User: The target is a histidine phosphotransferase from Calocera: MSPPHPPRPPQLRKRRRRRPRKRERERQTRTYAHTSCSLSHPDGRHQAPAPVIDMDTFSQILEMDDDDTHEFSLSIVENYMEQAAATFDSMSAAVDAENLPELSRLGHFLKGSSAALGISQVQTGCEAMQYYGQLKRGANGTKMAPKEALDLITTLLAKIKEGHTEADKWLRDFYGVESWGSPEEE

The starting design is a 65-residue minibinder: MSEEEKEEFVEELEEYLEELLEAMDPEDALKRLIELKRQYKEDGAGSKEVNRVFLRLYKRQLFRQ

This is the structural model for those sequences.
């Protein structure tokens, strides 16, 4: 027998005829940048610039905002930025300790939160770090020696930090902030 | 609605969401939270307290791996 299903969500009792919340205009989505990336095509062999932010993914987070203050999504992004900074420090320490299993664990962790926010360059780099920490070049990649993996991870960490810097700048511009606030703990 | 009724609703919501997240695959849980938050907003049931519950649970789910 399947596990029991959760109950229906609670409903707030209403005392008056409903008045739909007026939906406020979102803060501007980076429309031209996002759309331009889809158009980076077409003359063929030119580089296709990847978007800094995967807007299909990130817009799902924005849909949870109640209004154009973006209180909900901003709080998530602030928490992510704090967690990413701490994770980069841990990765640097793990490189110094030559701790490949730890590097794989840290890559897996940051990959997940980056994927959920649409921070694609960090997501992709962290996935590679996860495999390199397992002494593999990819999911189906050949094995490598620990020294080779550490050398690759050292270069990869710098590249991941560059992608993070680009996402940080994009998101600060999107929210109109110069620095991140302290995220709320519990 | 009274403050007591609002508090009871928020407590019920939090309990419901915690049970829901335990029953779901982690990837599905994030998507479900997004959908439920949107639904409460559309129904006019959003509030600062509701927002805080969703935010806490979404962050917990997001950063657990």

How does it sit on the target?

Advisor: All structures and binding effects here are computed predictions, not measurements. Binder helix 1 lies along the target's proline-rich N-terminal loop, around Pro7 to Leu12. Helix 2 touches that loop and the patch around target Met64 and Asp66. Helix 3 covers a helical surface that includes target Phe72, Ile76, Tyr80 and Ser113.

User: Each trial edits the best design so far, the incumbent. Could the replacement Phe63Leu weaken the interaction?

Advisor: Yes, it is predicted to weaken it, so Phe63 stays. This helix 3 ring rests against target Asn79, Tyr80, Gln83 and Ser113, whereas leucine meets only target Phe109 in a shifted pose. The smaller side chain probably cannot span the same surface.

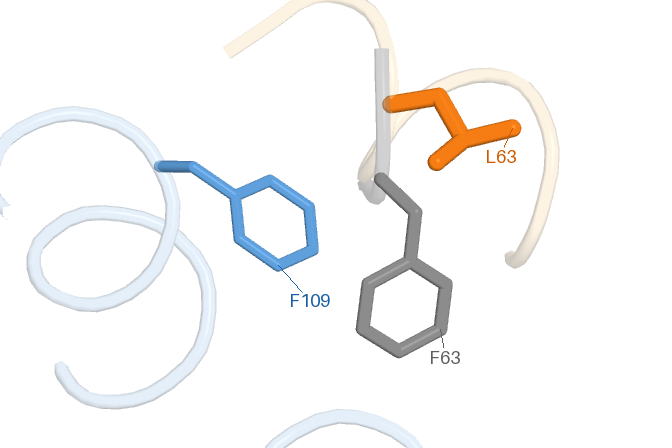
Phe63Leu near target Phe109, with the old binder laid onto the new pose, the old side chain gray, the new orange and the target residue blue. Dashes in these pictures mark polar contacts in a single prediction; the discussion ignores those that don't recur across predictions.

User: What is the expected effect of Lys37His?

Advisor: It is expected to diminish binding and is dropped. Lys37, on binder helix 2, lies against target Met64 and Phe72, hydrogen-bonds to the Met64 backbone and forms a salt bridge with target Asp66. Histidine keeps the packing but loses both polar links, plausibly because it is shorter and mostly neutral. The pose shifts, and binder Lys41 pairs with Asp66 instead.

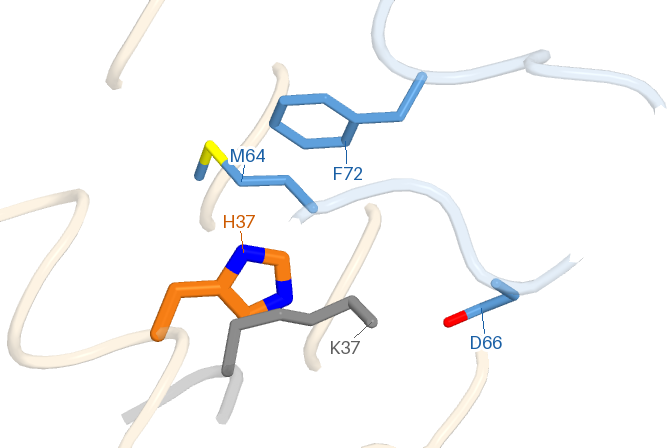
Lys37His with target Met64, Asp66 and Phe72.

User: Summarise the consequence of Phe54Lys.

Advisor: Greatly reduced predicted binding, so the incumbent stands. Phe54, on binder helix 3, sits against target Phe72. The lysine variant has no reliable modelled placement, so its contacts are unknown, but a charge probably suits that aromatic surface poorly.

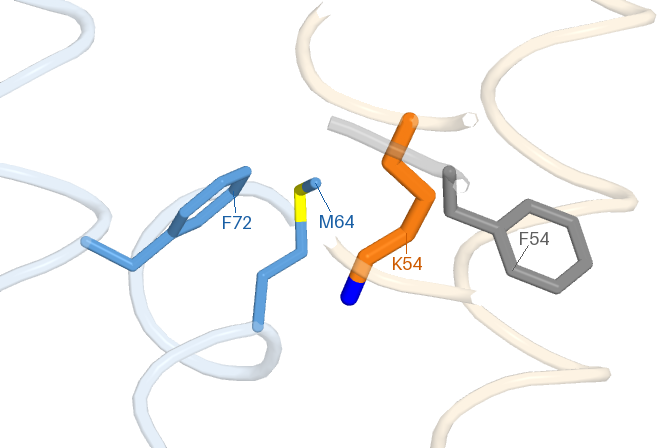
Phe54Lys with target Met64 and Phe72.

User: Should Phe63Ala bind worse than the incumbent?

Advisor: Yes, it is predicted to bind worse and is set aside. The binder shifts, and alanine only grazes target Phe109, giving up the ring's contacts around target Tyr80. As with leucine, lost bulk is a likely cause.

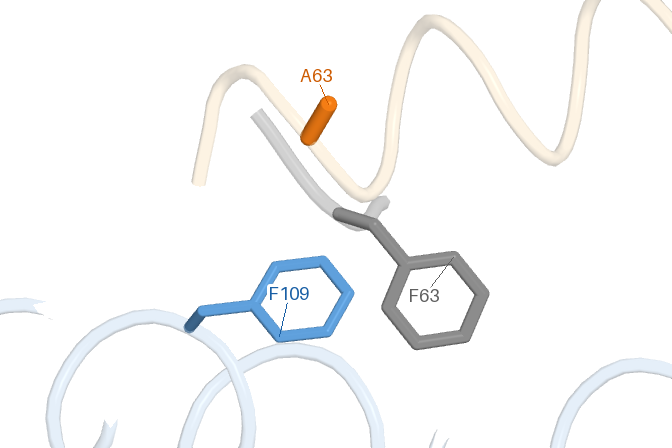
Phe63Ala near target Phe109, with the old binder overlaid on the new pose.

User: Could Lys41Phe weaken the interaction?

Advisor: Unlikely; predicted binding stays similar, and Lys41 remains. This helix 2 lysine hydrogen-bonds to the backbone of target Glu63 and Asp65, while phenylalanine just brushes target Asp66. New contacts in the shifted pose, including binder Leu62 against target Leu117, may offset the loss.

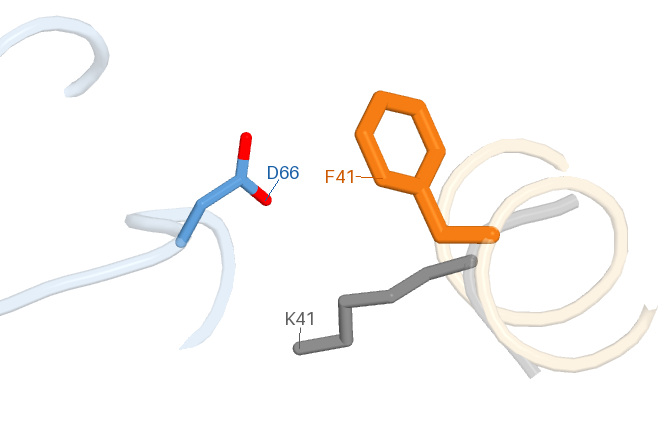
Lys41Phe near target Asp66, with the old binder overlaid on the new pose.

User: What effect is expected from Asp43Ser?

Advisor: It is expected to enhance binding, and this variant becomes the incumbent. Neither side chain at this helix 2 position keeps a stable contact with the target. The pose shifts and some contacts with target Gln11 and Leu12 disappear, so the contacts do not explain the gain.

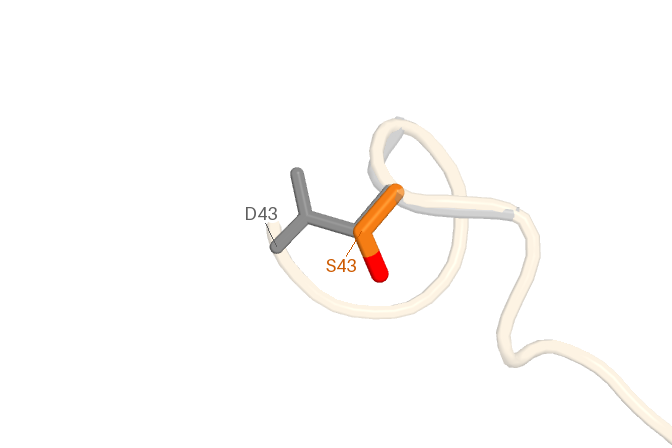
Asp43Ser, with the old binder overlaid on the new pose and no target residue close enough to draw.

User: Summarise what Lys37Tyr does to binding.

Advisor: Reduced binding is predicted, so lysine stays. Tyrosine still touches target Met64 and hydrogen-bonds to target Asp66, but gives up the salt bridge, the backbone bond and the contact with target Phe72. As the pose moves, binder Lys41 pairs with Asp66 and binder Asn51 loses its bond to it. A neutral hydroxyl seems a poor substitute for the charge.

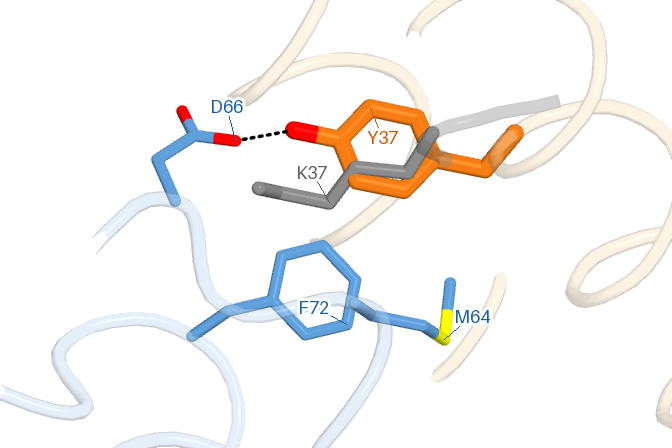
Lys37Tyr with target Met64, Asp66 and Phe72.

User: Should Ile34Arg bind worse than the incumbent?

Advisor: No, it is computed to bind about the same and is not adopted. Ile34, on binder helix 2, leans on target Met64. Arginine preserves that contact, probably through its aliphatic stem, and adds a hydrogen bond to target Gln60 without evident benefit.

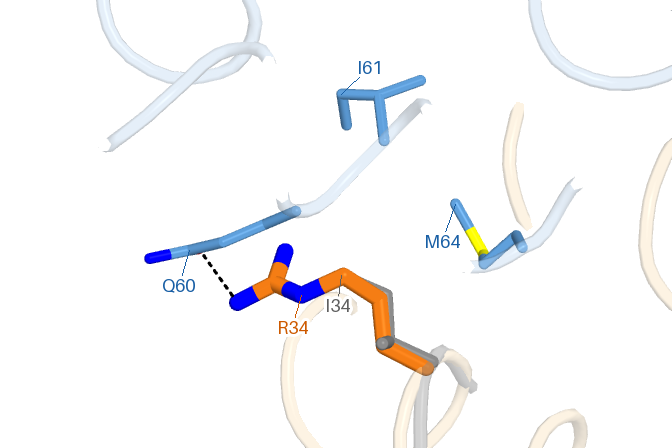
Ile34Arg with target Gln60, Ile61 and Met64.

User: Could Phe9Glu weaken the interaction?

Advisor: Unlikely; it is predicted to strengthen it, and joins Asp43Ser in the incumbent. Before the replacement, this helix 1 position touches target Pro7; afterwards, in a shifted pose, it lies against target Leu12. An acid may suit a loop so rich in arginine and lysine, although the glutamate shows no salt bridge.

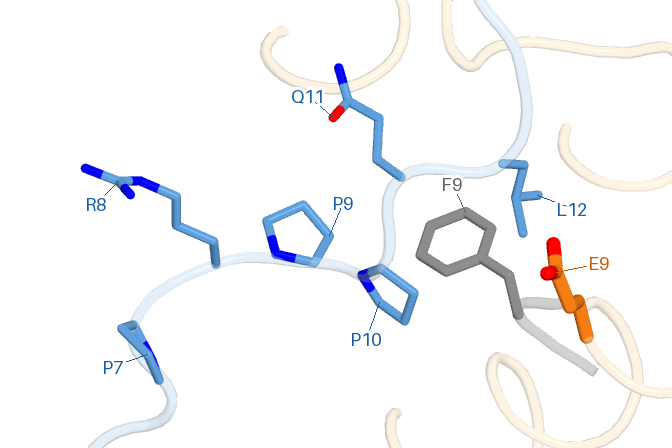
Phe9Glu beside target Pro7 through Leu12.

User: What is the expected effect of Val50Lys?

Advisor: It is expected to diminish binding, so valine stays. Val50, on binder helix 3, nestles against target Leu12. Lysine finds no lasting partner and the pose moves, suggesting that this small hydrophobic contact helps hold the target loop.

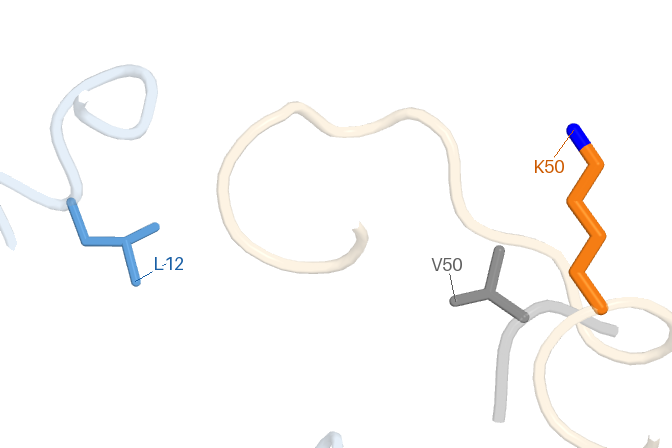
Val50Lys with target Leu12.

User: Summarise the consequence of Ile34Arg now that Phe9Glu is present.

Advisor: Essentially unaltered predicted binding, so isoleucine remains. Here it already touches both target Gln60 and Met64. Arginine does likewise and again hydrogen-bonds to Gln60, perhaps gaining little because that bond replaces bonds to water.

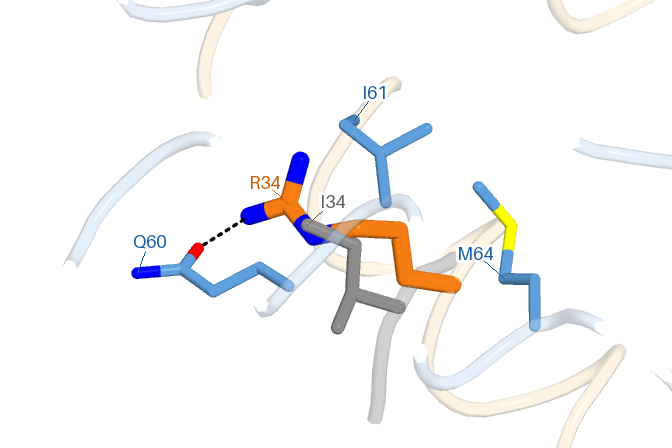
Ile34Arg beside target Gln60, Ile61 and Met64.

User: Should Lys37Leu bind worse than the incumbent?

Advisor: Yes, far worse by prediction, and it is discarded. Leucine retains the packing against target Met64 and Phe72 but can make neither of lysine's polar links. The binder shifts, gaining contacts around target His108 and Lys111 while its own Lys41 loses its bonds to the target backbone. Packing alone appears insufficient at position 37.

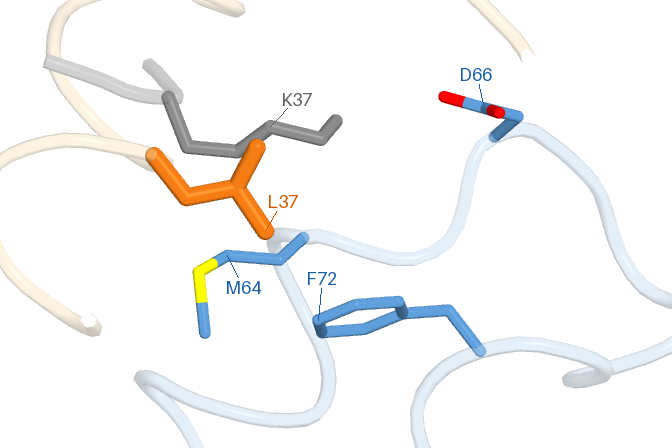
Lys37Leu with target Met64, Asp66 and Phe72.

User: Could Leu62Ile weaken the interaction?

Advisor: Yes, it is predicted to weaken it greatly, so leucine stays. This helix 3 side chain switches from target Ser113 and Leu117 to target Ile76 and Ala116. Binder Lys37 and Phe54 both lose target Phe72, although binder Tyr58 gains it. Branching closer to the backbone may disturb the fit well beyond the replaced residue.

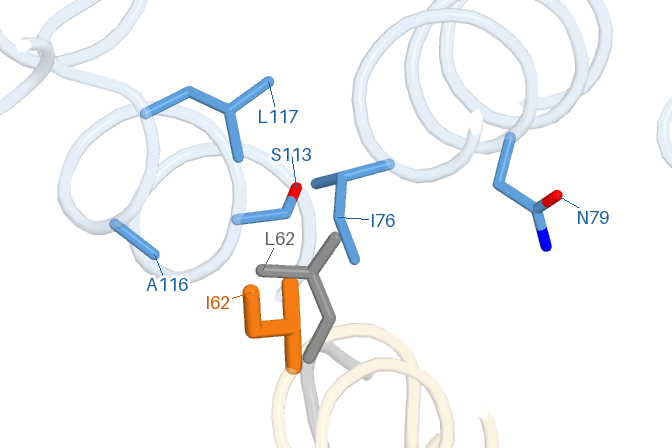
Leu62Ile with target Ile76, Asn79, Ser113, Ala116 and Leu117.

User: What effect is expected from Phe54Trp?

Advisor: It is expected to diminish binding sharply and is not kept. Phenylalanine packs against target Phe72, whereas tryptophan hardly reaches it in the shifted pose. Together with the lysine result, this suggests that the site needs both a nonpolar surface and a particular shape.

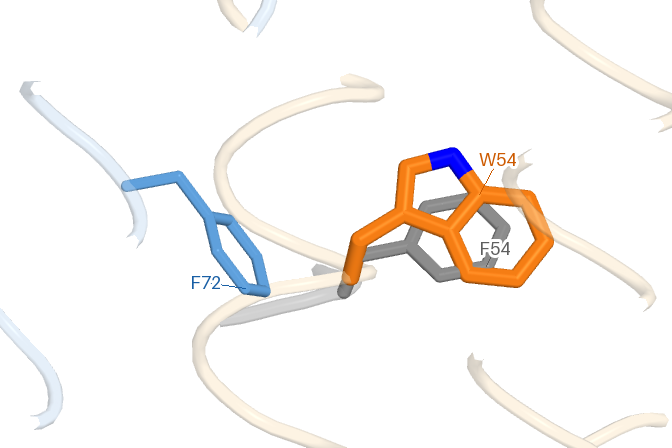
Phe54Trp with target Phe72.

User: Summarise the consequence of Gln39Ala.

Advisor: Predicted binding is about the same, and the incumbent stands. On binder helix 2, glutamine skims target Pro9 and alanine skims target Pro10, so there is probably little to lose.

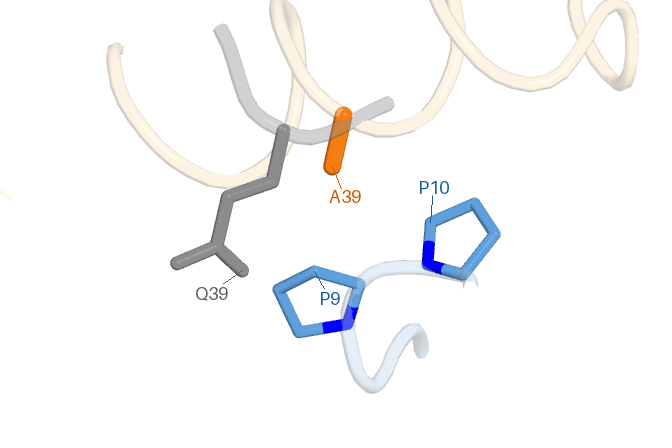
Gln39Ala with target Pro9 and Pro10.

User: Should Arg52Met bind worse than the incumbent?

Advisor: No, modelled binding is similar, and arginine remains. From binder helix 3 it makes only glancing contact with target Glu186, and methionine has no consistent partner. The position appears peripheral.

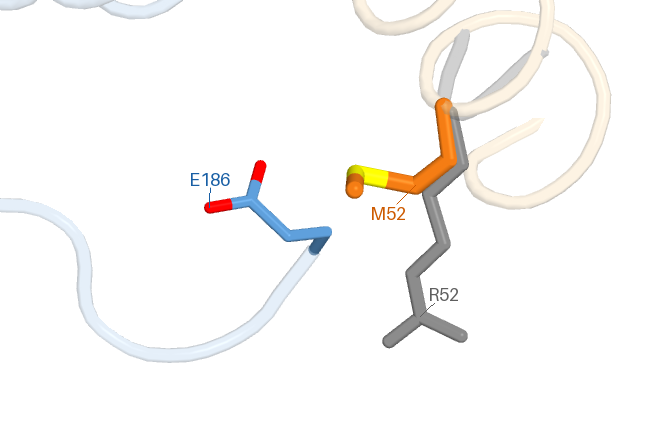
Arg52Met near target Glu186, with the old binder overlaid on the new pose.

User: Which design is best overall?

Advisor: The one carrying Phe9Glu and Asp43Ser, which has a confidently modelled interface and is predicted to bind far better than the start: MSEEEKEEEVEELEEYLEELLEAMDPEDALKRLIELKRQYKESGAGSKEVNRVFLRLYKRQLFRQ

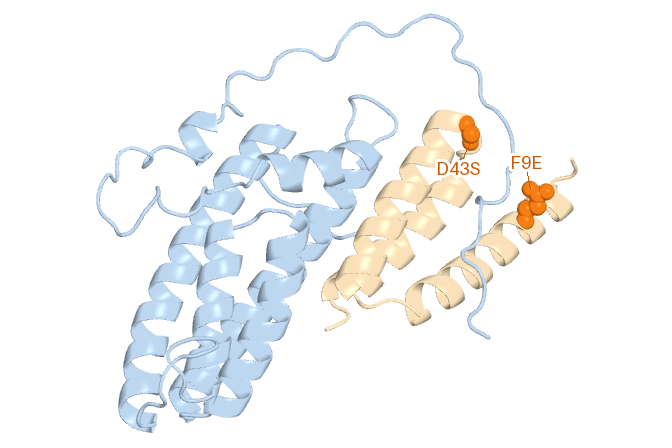
The final complex, with the target pale blue, the binder pale orange, and the Phe9Glu and Asp43Ser side chains as orange spheres.

User: What does this target want from a binder?

Advisor: The predictions favor a closely fitted hydrophobic face on binder helix 3: Val50 against target Leu12, Phe54 against target Phe72, Leu62 against target Ser113 and Leu117, and Phe63 across target Tyr80, Gln83 and Phe109. Binder Leu55, Tyr58 and Lys59 also line this face but are untested. On helix 2, they favor lysine at 37, which combines packing, a bond to the target Met64 backbone and a salt bridge to target Asp66.

They also prefer binder Glu9 beside the target's basic loop and, for unclear reasons, binder Ser43. Binder positions 34, 39, 41 and 52 tolerate the replacements tried without improving. The predictions argue against shrinking binder Phe63, putting lysine at 50 or 54, trading away the charge at 37, or assuming that similar side chains are interchangeable, as in Phe54Trp and Leu62Ile.